The target was a bacterial four helix bundle protein.

Target sequence: MPQSGGGNIKTYRDLVAWQKAISLAEIVYGATRDFPETERFGLVSQMRRAAVSVPANIAEGHGRGRKAEFRRFLGIARGSLFELQTHAELARRLGWLSGDSLNEVRERCHEVDAVLAGLIRAVDKWTA

Starting minibinder sequence: GHKEEVEQLFDDYKEGKLSPKEVIYNLFILRGINPKDFTPEQRELAYELLDLFQYAASRGELDEFRDWVIREYFE

This is the structural model for those sequences.
Amino acid sequence: MPQSGGGNIKTYRDLVAWQKAISLAEIVYGATRDFPETERFGLVSQMRRAAVSVPANIAEGHGRGRKAEFRRFLGIARGSLFELQTHAELARRLGWLSGDSLNEVRERCHEVDAVLAGLIRAVDKWTA
Amino acid sequence: GHKEEVEQLFDDYKEGKLSPKEVIYNLFILRGINPKDFTPEQRELAYELLDLFQYAASRGELDEFRDWVIREYFE
Repeated sequence: MPQSGGGNIKTYRDLVAWQKAISLAEIVYGATRDFPETERFGLVSQMRRAAVSVPANIAEGHGRGRKAEFRRFLGIARGSLFELQTHAELARRLGWLSGDSLNEVRERCHEVDAVLAGLIRAVDKWTA
Repeated sequence: GHKEEVEQLFDDYKEGKLSPKEVIYNLFILRGINPKDFTPEQRELAYELLDLFQYAASRGELDEFRDWVIREYFE
């Protein structure tokens, strides 16, 4: 069904949470581009997997159609954000991320987390 | 207050006259808050309501969401 201006069912791509999460994933791919080749299947892979998991879980929660499942998958997305931040901190300590790059990743994670945490609370209020 | 105005905003969305973002921003305007002057907390709430709106619309639950908005913010 073609989308009309505001009257039809929308996809997960319309969620602010998803939009911010996919932008975060782009930032992480850029930040890991120049990591040591020996880490291609190590920390690069782990960071990118965690970053991709955030928007993927938001989309999956949306696709499940039940508010309880939406809420549950938003929680899983938050877990991936914390995993990503841990990986970014390790990358900084190992000298693979500059302090500025770590700060950028952390700020974007915080932005996504604020929206996810707020959305979880809002879903809870709506269902109460 | 403003039940009829809120209902009209949601009807305007259904008729394609307003986007989801415009509905949410107009809800704030009805409460006397100009989106240009959003505090960080108000901007976060706007994002949350926008995502709930989109989710509700995608599930055919927009009327239930509208009624909840009226009860939560306009009664």

Every structure and binding effect described here was computed, not measured.

The first design carried the binder mutation D51→E and was predicted to bind about as well as the start. In the binder's third helix, D51 lay against target L15, V16 and L119 and hydrogen-bonded to the backbone of V16 and A17. The longer glutamate kept only the V16 contact. New interactions elsewhere, including salt bridges from binder E44 and E48 to target R121 and K125, may have offset the loss. The start remained the parent sequence, the best design so far and the base for further mutations.

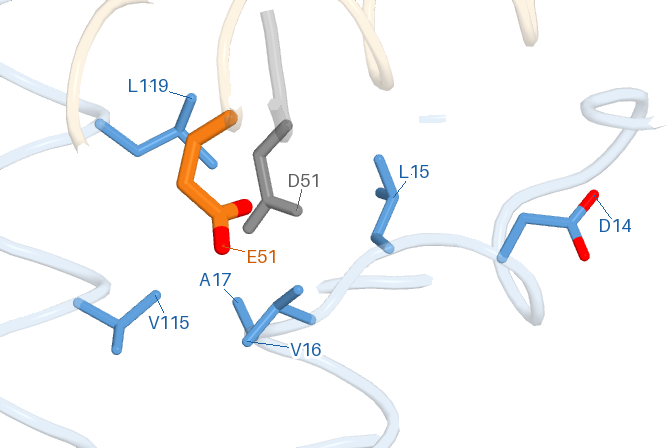
D51→E, with the old side chain in gray, the new one in orange, and target residues including V16, A17 and L119 in blue. Here and below, any dashes link polar atoms that lie close in one sampled model; some don't hold up in repeat predictions, and the text doesn't count them.

K17→I was expected to make little difference and was not kept. This binder loop position made no steady contact with the target as either lysine or isoleucine, so the added hydrophobic surface had no evident partner.

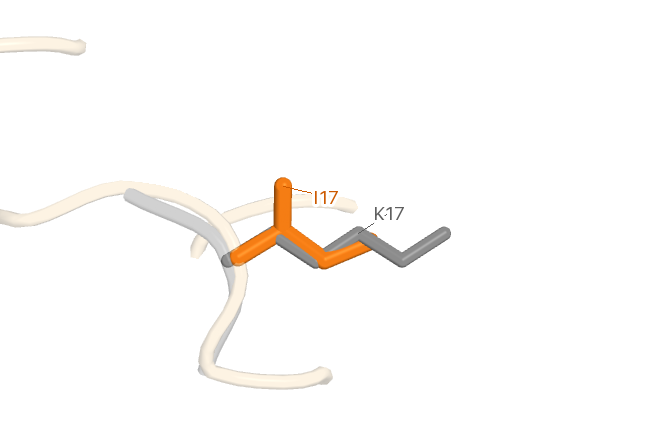
K17→I, with no target residue near enough to be drawn.

The combination Y55→V/A57→W/W68→V was predicted to diminish binding greatly. In the parent sequence, Y55 nestled among target H62, K67, F70 and W126, W68 met target K125 and W126, and A57 had no steady partner. The variant could not be placed on the target with confidence. Replacing large aromatic rings with valines plausibly removed important packing, though no single mutation could be blamed.

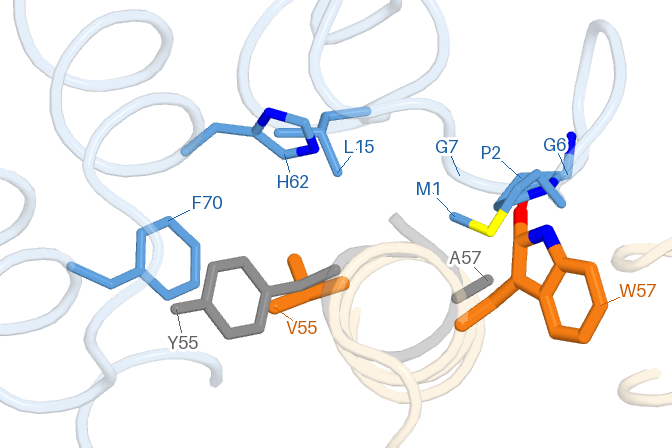
Y55→V and A57→W, with target residues including L15, H62 and F70.

With E48→A, the design was expected to be a far stronger binder, and it became the parent sequence. Both side chains sat in the third helix against target G118. Glycine leaves a helix backbone exposed, and a methyl group probably suited that close approach better than a long, charged side chain that prefers water. Binder Q54 also gained a hydrogen bond to target K10.

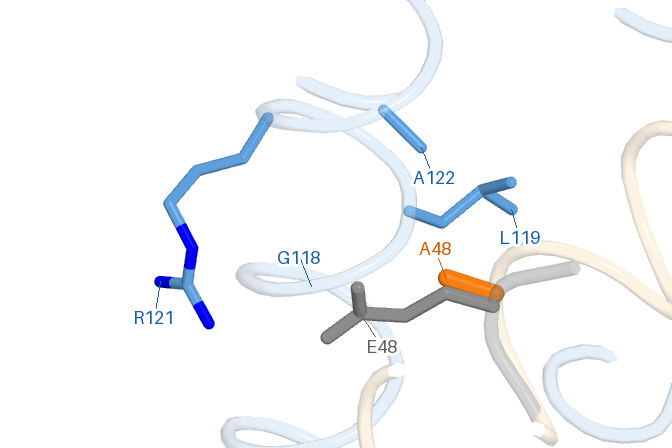
E48→A beside target G118, L119, R121 and A122.

Predicted binding held steady with F65→Y, which was not adopted. Either ring in the binder's fourth helix rested against target W126, and the added hydroxyl found no new partner. The hydrogen bond from binder Q54 to target K10 disappeared at no apparent cost.

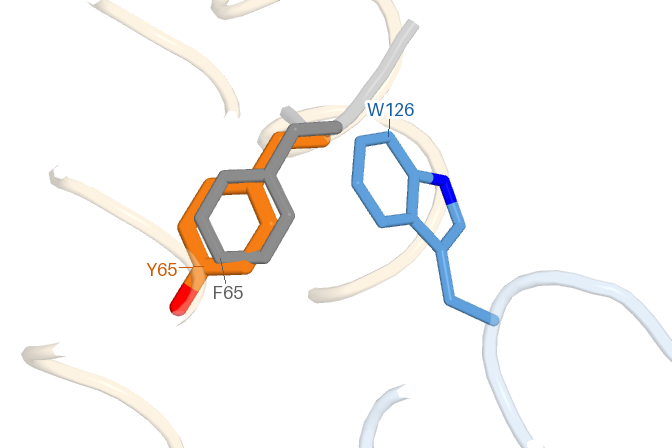
F65→Y next to target W126.

Y55→F was expected neither to help nor to hurt, so the parent sequence kept its tyrosine. Phenylalanine gave up hydrogen bonds to the backbone of target R66 and K67, but stayed against H62, K67, F70 and W126 and added packing with G65 and R66. This suggested that the ring mattered more than its hydroxyl.

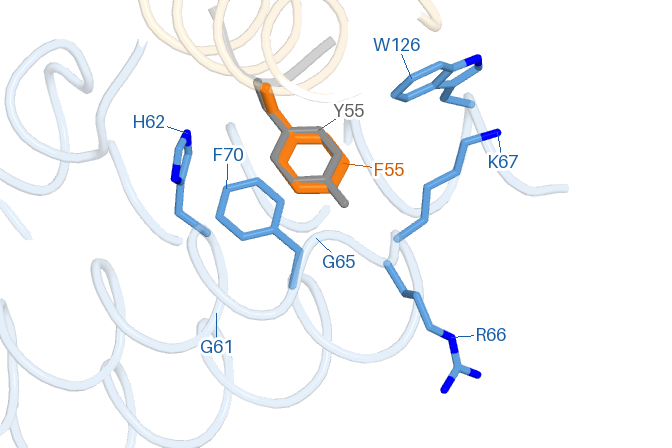
Y55→F among target H62, G65, R66, K67, F70 and W126.

D51→M gave what was expected to be a much weaker binder. Methionine reached target V16, V115 and L119, but the hydrogen bonds to the backbone of V16 and A17 from this position were gone, and the binder shifted on the target. A carboxylate is a good acceptor for backbone NH groups, a role that hydrophobic contact apparently could not replace.

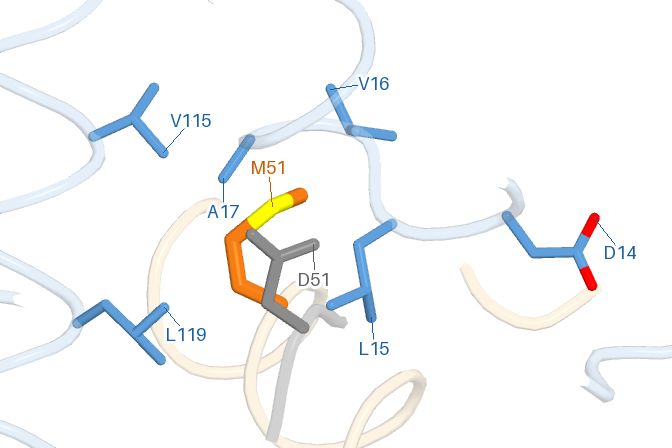
D51→M near target V16, A17, V115 and L119.

L52→Q was predicted to hurt binding badly. From the third helix, leucine had fitted into a nonpolar patch formed by target L119, A122, V123 and W126. Glutamine touched only G118 and A122, and binder A48 and Y55 lost some of their own contacts. A polar amide was probably a poor match for this oily surface.

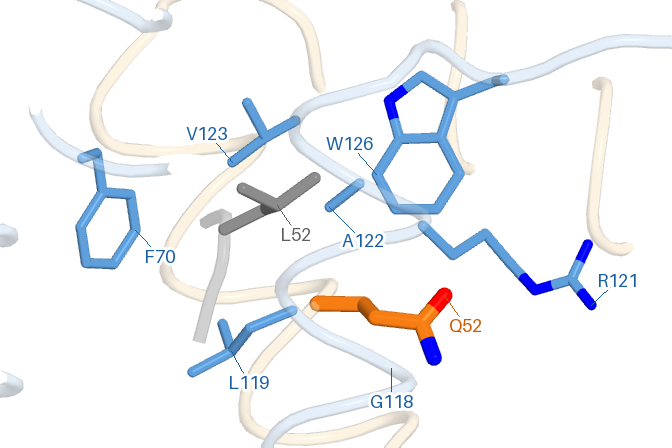
L52→Q with target G118, L119, A122, V123 and W126.

The fourth-helix mutation E64→F was predicted to diminish binding. Glutamate had only grazed target W126, whereas phenylalanine lay against it. The bond from binder Q54 to target K10 was lost, but that had been harmless in other designs, so the contacts did not explain the decline.

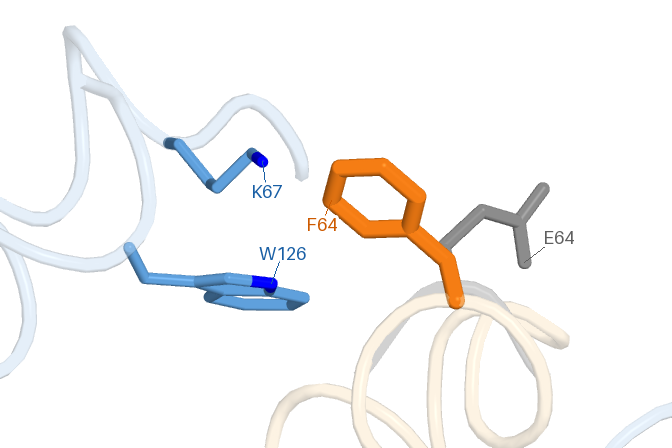
E64→F beside target K67 and W126.

Y55→W left expected binding essentially unchanged and was not carried forward. Tryptophan touched the same target residues as phenylalanine had and hydrogen-bonded to the backbone of target H62. The site seemed to accept a larger aromatic group without rewarding it.

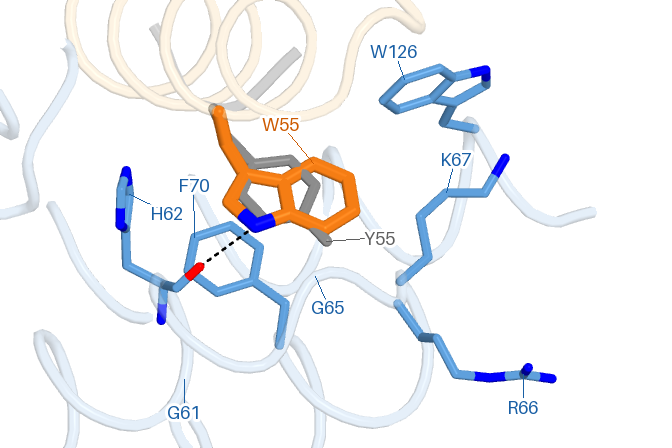
Y55→W among target H62, G65, R66, K67, F70 and W126.

No appreciable effect was predicted for Q54→S, and the parent sequence stood. The short serine in the third helix lost glutamine's hydrogen bond to target K10 and merely brushed D14 and L15. That bond again appeared dispensable, perhaps because water could satisfy both partners equally well.

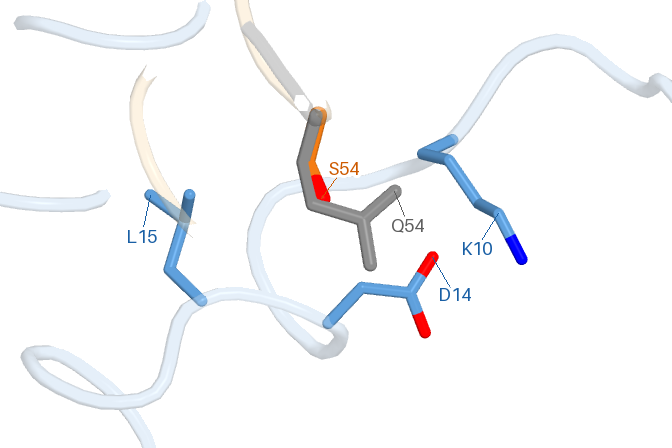
Q54→S near target K10, D14 and L15.

The S58→T design was expected to bind much like the parent sequence and was set aside. Serine had skimmed target K10 and H62, while threonine, with its extra methyl group, made firmer contact with H62. Binder Q54 meanwhile moved its hydrogen bond from target K10 to the backbone of D14. These small adjustments seemed to bring no net benefit.

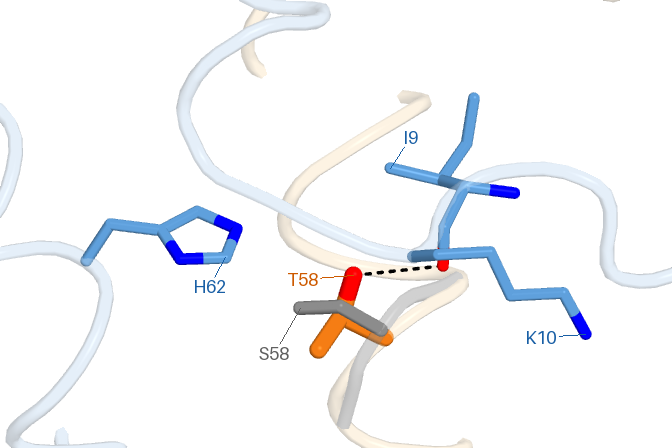
S58→T with target I9, K10 and H62.

Together, P20→E/Y55→I/S58→T were predicted to diminish binding sharply. Binder E20 and T58 had no lasting target contacts. I55 touched only target L15 and F70, losing the tyrosine's backbone hydrogen bonds and its packing with H62, K67 and W126. Since S58→T alone had been tolerated, the missing ring was a plausible cause, although its effect was not isolated.

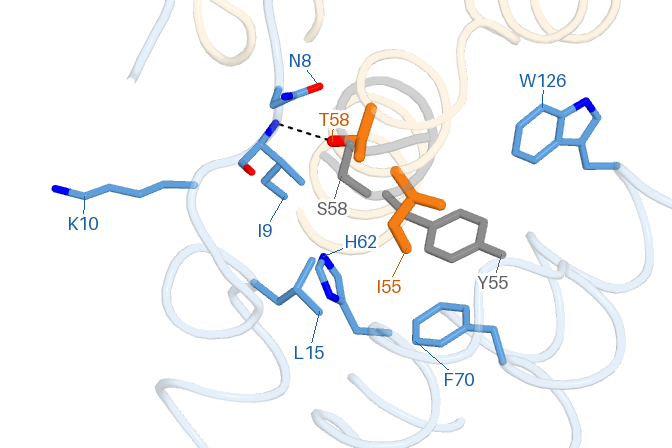
Y55→I and S58→T, with target residues including L15, H62, F70 and W126.

R59→H was predicted to boost binding and joined E48→A in the parent sequence. Arginine at this third-helix position had contacted only target G65. Histidine kept that contact, settled against target H62 and hydrogen-bonded to its backbone. The compact polar ring probably fitted here better than the long, flexible arginine, even though binder Q54 lost its bond to target K10.

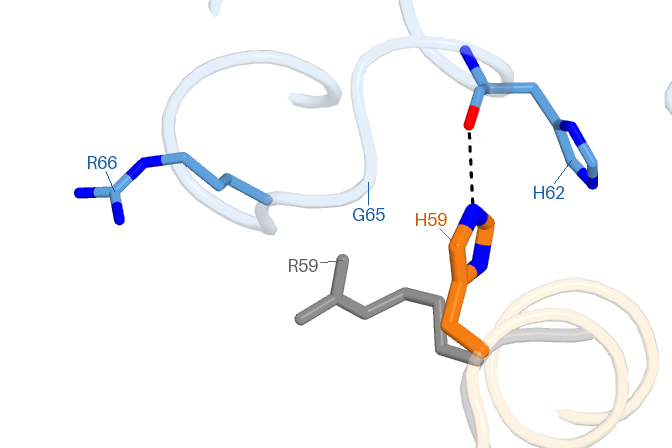
R59→H beside target H62, G65 and R66.

A design with P20→D/D51→L/H59→Y was expected to be a far weaker binder. No reliable bound arrangement emerged, so its contacts could not be read. Leucine could not have supplied the side-chain hydrogen bonds of binder D51, which echoed the methionine result, but the other mutations may also have contributed.

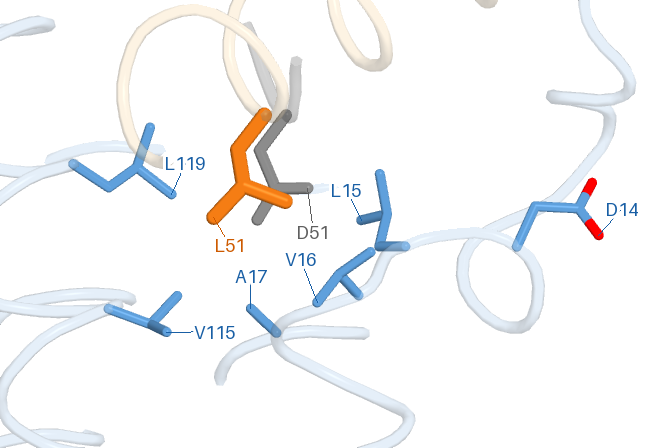
D51→L with target L15, V16, A17 and L119.

Y13→M/P20→D/D51→E was expected to hurt substantially. Binder M13 lightly touched target G5 and G6, D20 formed a salt bridge with target K10, and E51 this time preserved the aspartate's contacts. However, binder E44 lost contact with target A114, and binder Y47 with target V16 and K20. Y47 had lost the same contacts under D51→E alone without a net penalty, so the cause remained unclear.

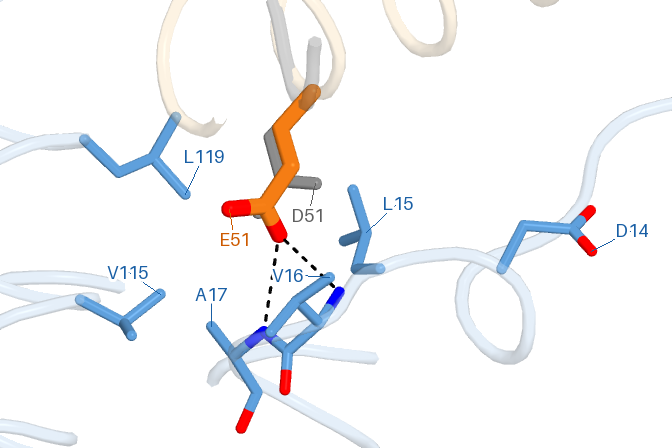
D51→E near target L15, V16, A17 and L119.

E44→L/Q54→I/Y55→F produced what was expected to be a stronger binder, and all three mutations entered the parent sequence. Binder L44 kept the contact with target A114 and added V115, while binder I54 kept target D14 and added L15. F55 occupied the same aromatic site as before. Because Y55→F had been neutral in an earlier parent sequence, the added hydrophobic packing was a reasonable explanation, but neither L44 nor I54 was tested alone.

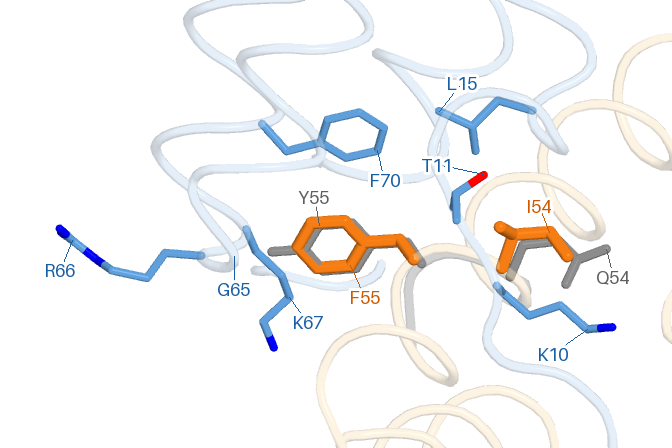
Y55→F and Q54→I, with target residues including L15, G65, R66, K67 and F70.

F65→L was predicted to leave binding about the same and was not kept. Leucine leaned on target W126 as phenylalanine and tyrosine had, suggesting that this contact did not require an aromatic ring.

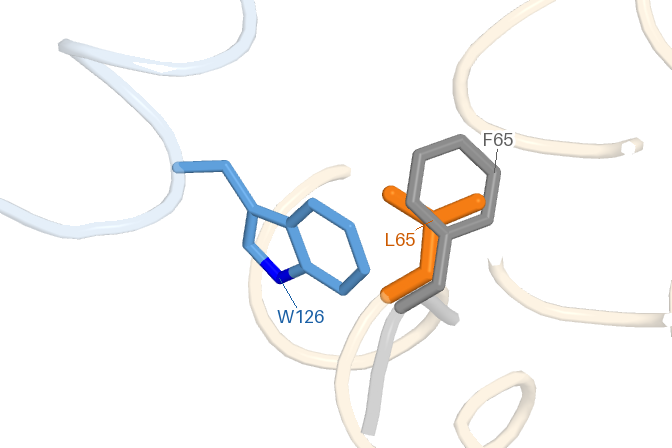
F65→L next to target W126.

The best design overall carried E44→L/E48→A/Q54→I/Y55→F/R59→H. It was expected to be a far stronger binder than the start, and its interface was modelled with confidence.

Final sequence: GHKEEVEQLFDDYKEGKLSPKEVIYNLFILRGINPKDFTPEQRLLAYALLDLFIFAASHGELDEFRDWVIREYFE

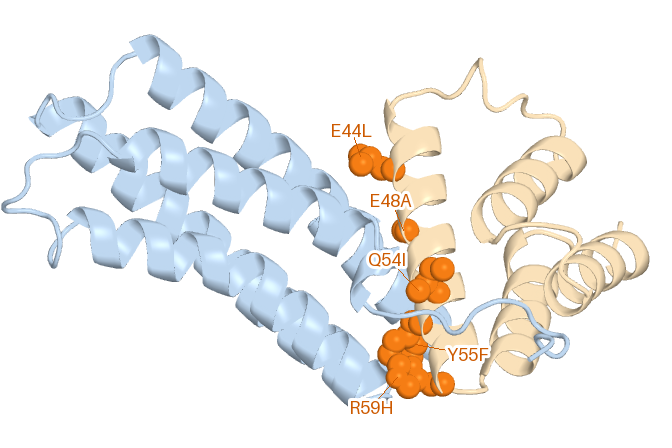
The final complex, with the target in pale blue, the binder in pale orange and the side chains that differ from the start as orange spheres.

The predictions favored an interface carried by the binder's third helix, with F65 and W68 of the fourth helix supporting it at target W126. They preferred a small alanine at binder position 48, near target G118 and L119, and a carboxylate at 51, where aspartate bonded to the backbone of target V16 and A17. Leucine at binder position 52 suited the target's nonpolar patch, any of the aromatic rings tried at 55 suited the site around target F70, and histidine at 59 suited target H62. Hydrophobic residues at binder positions 44 and 54 were favored in combination with F55.

The predictions argued against glutamate at binder position 48, a hydrophobic replacement at 51, glutamine at 52 and phenylalanine at 64. Valine and isoleucine at 55 also looked best avoided, though that evidence came only from designs with several mutations.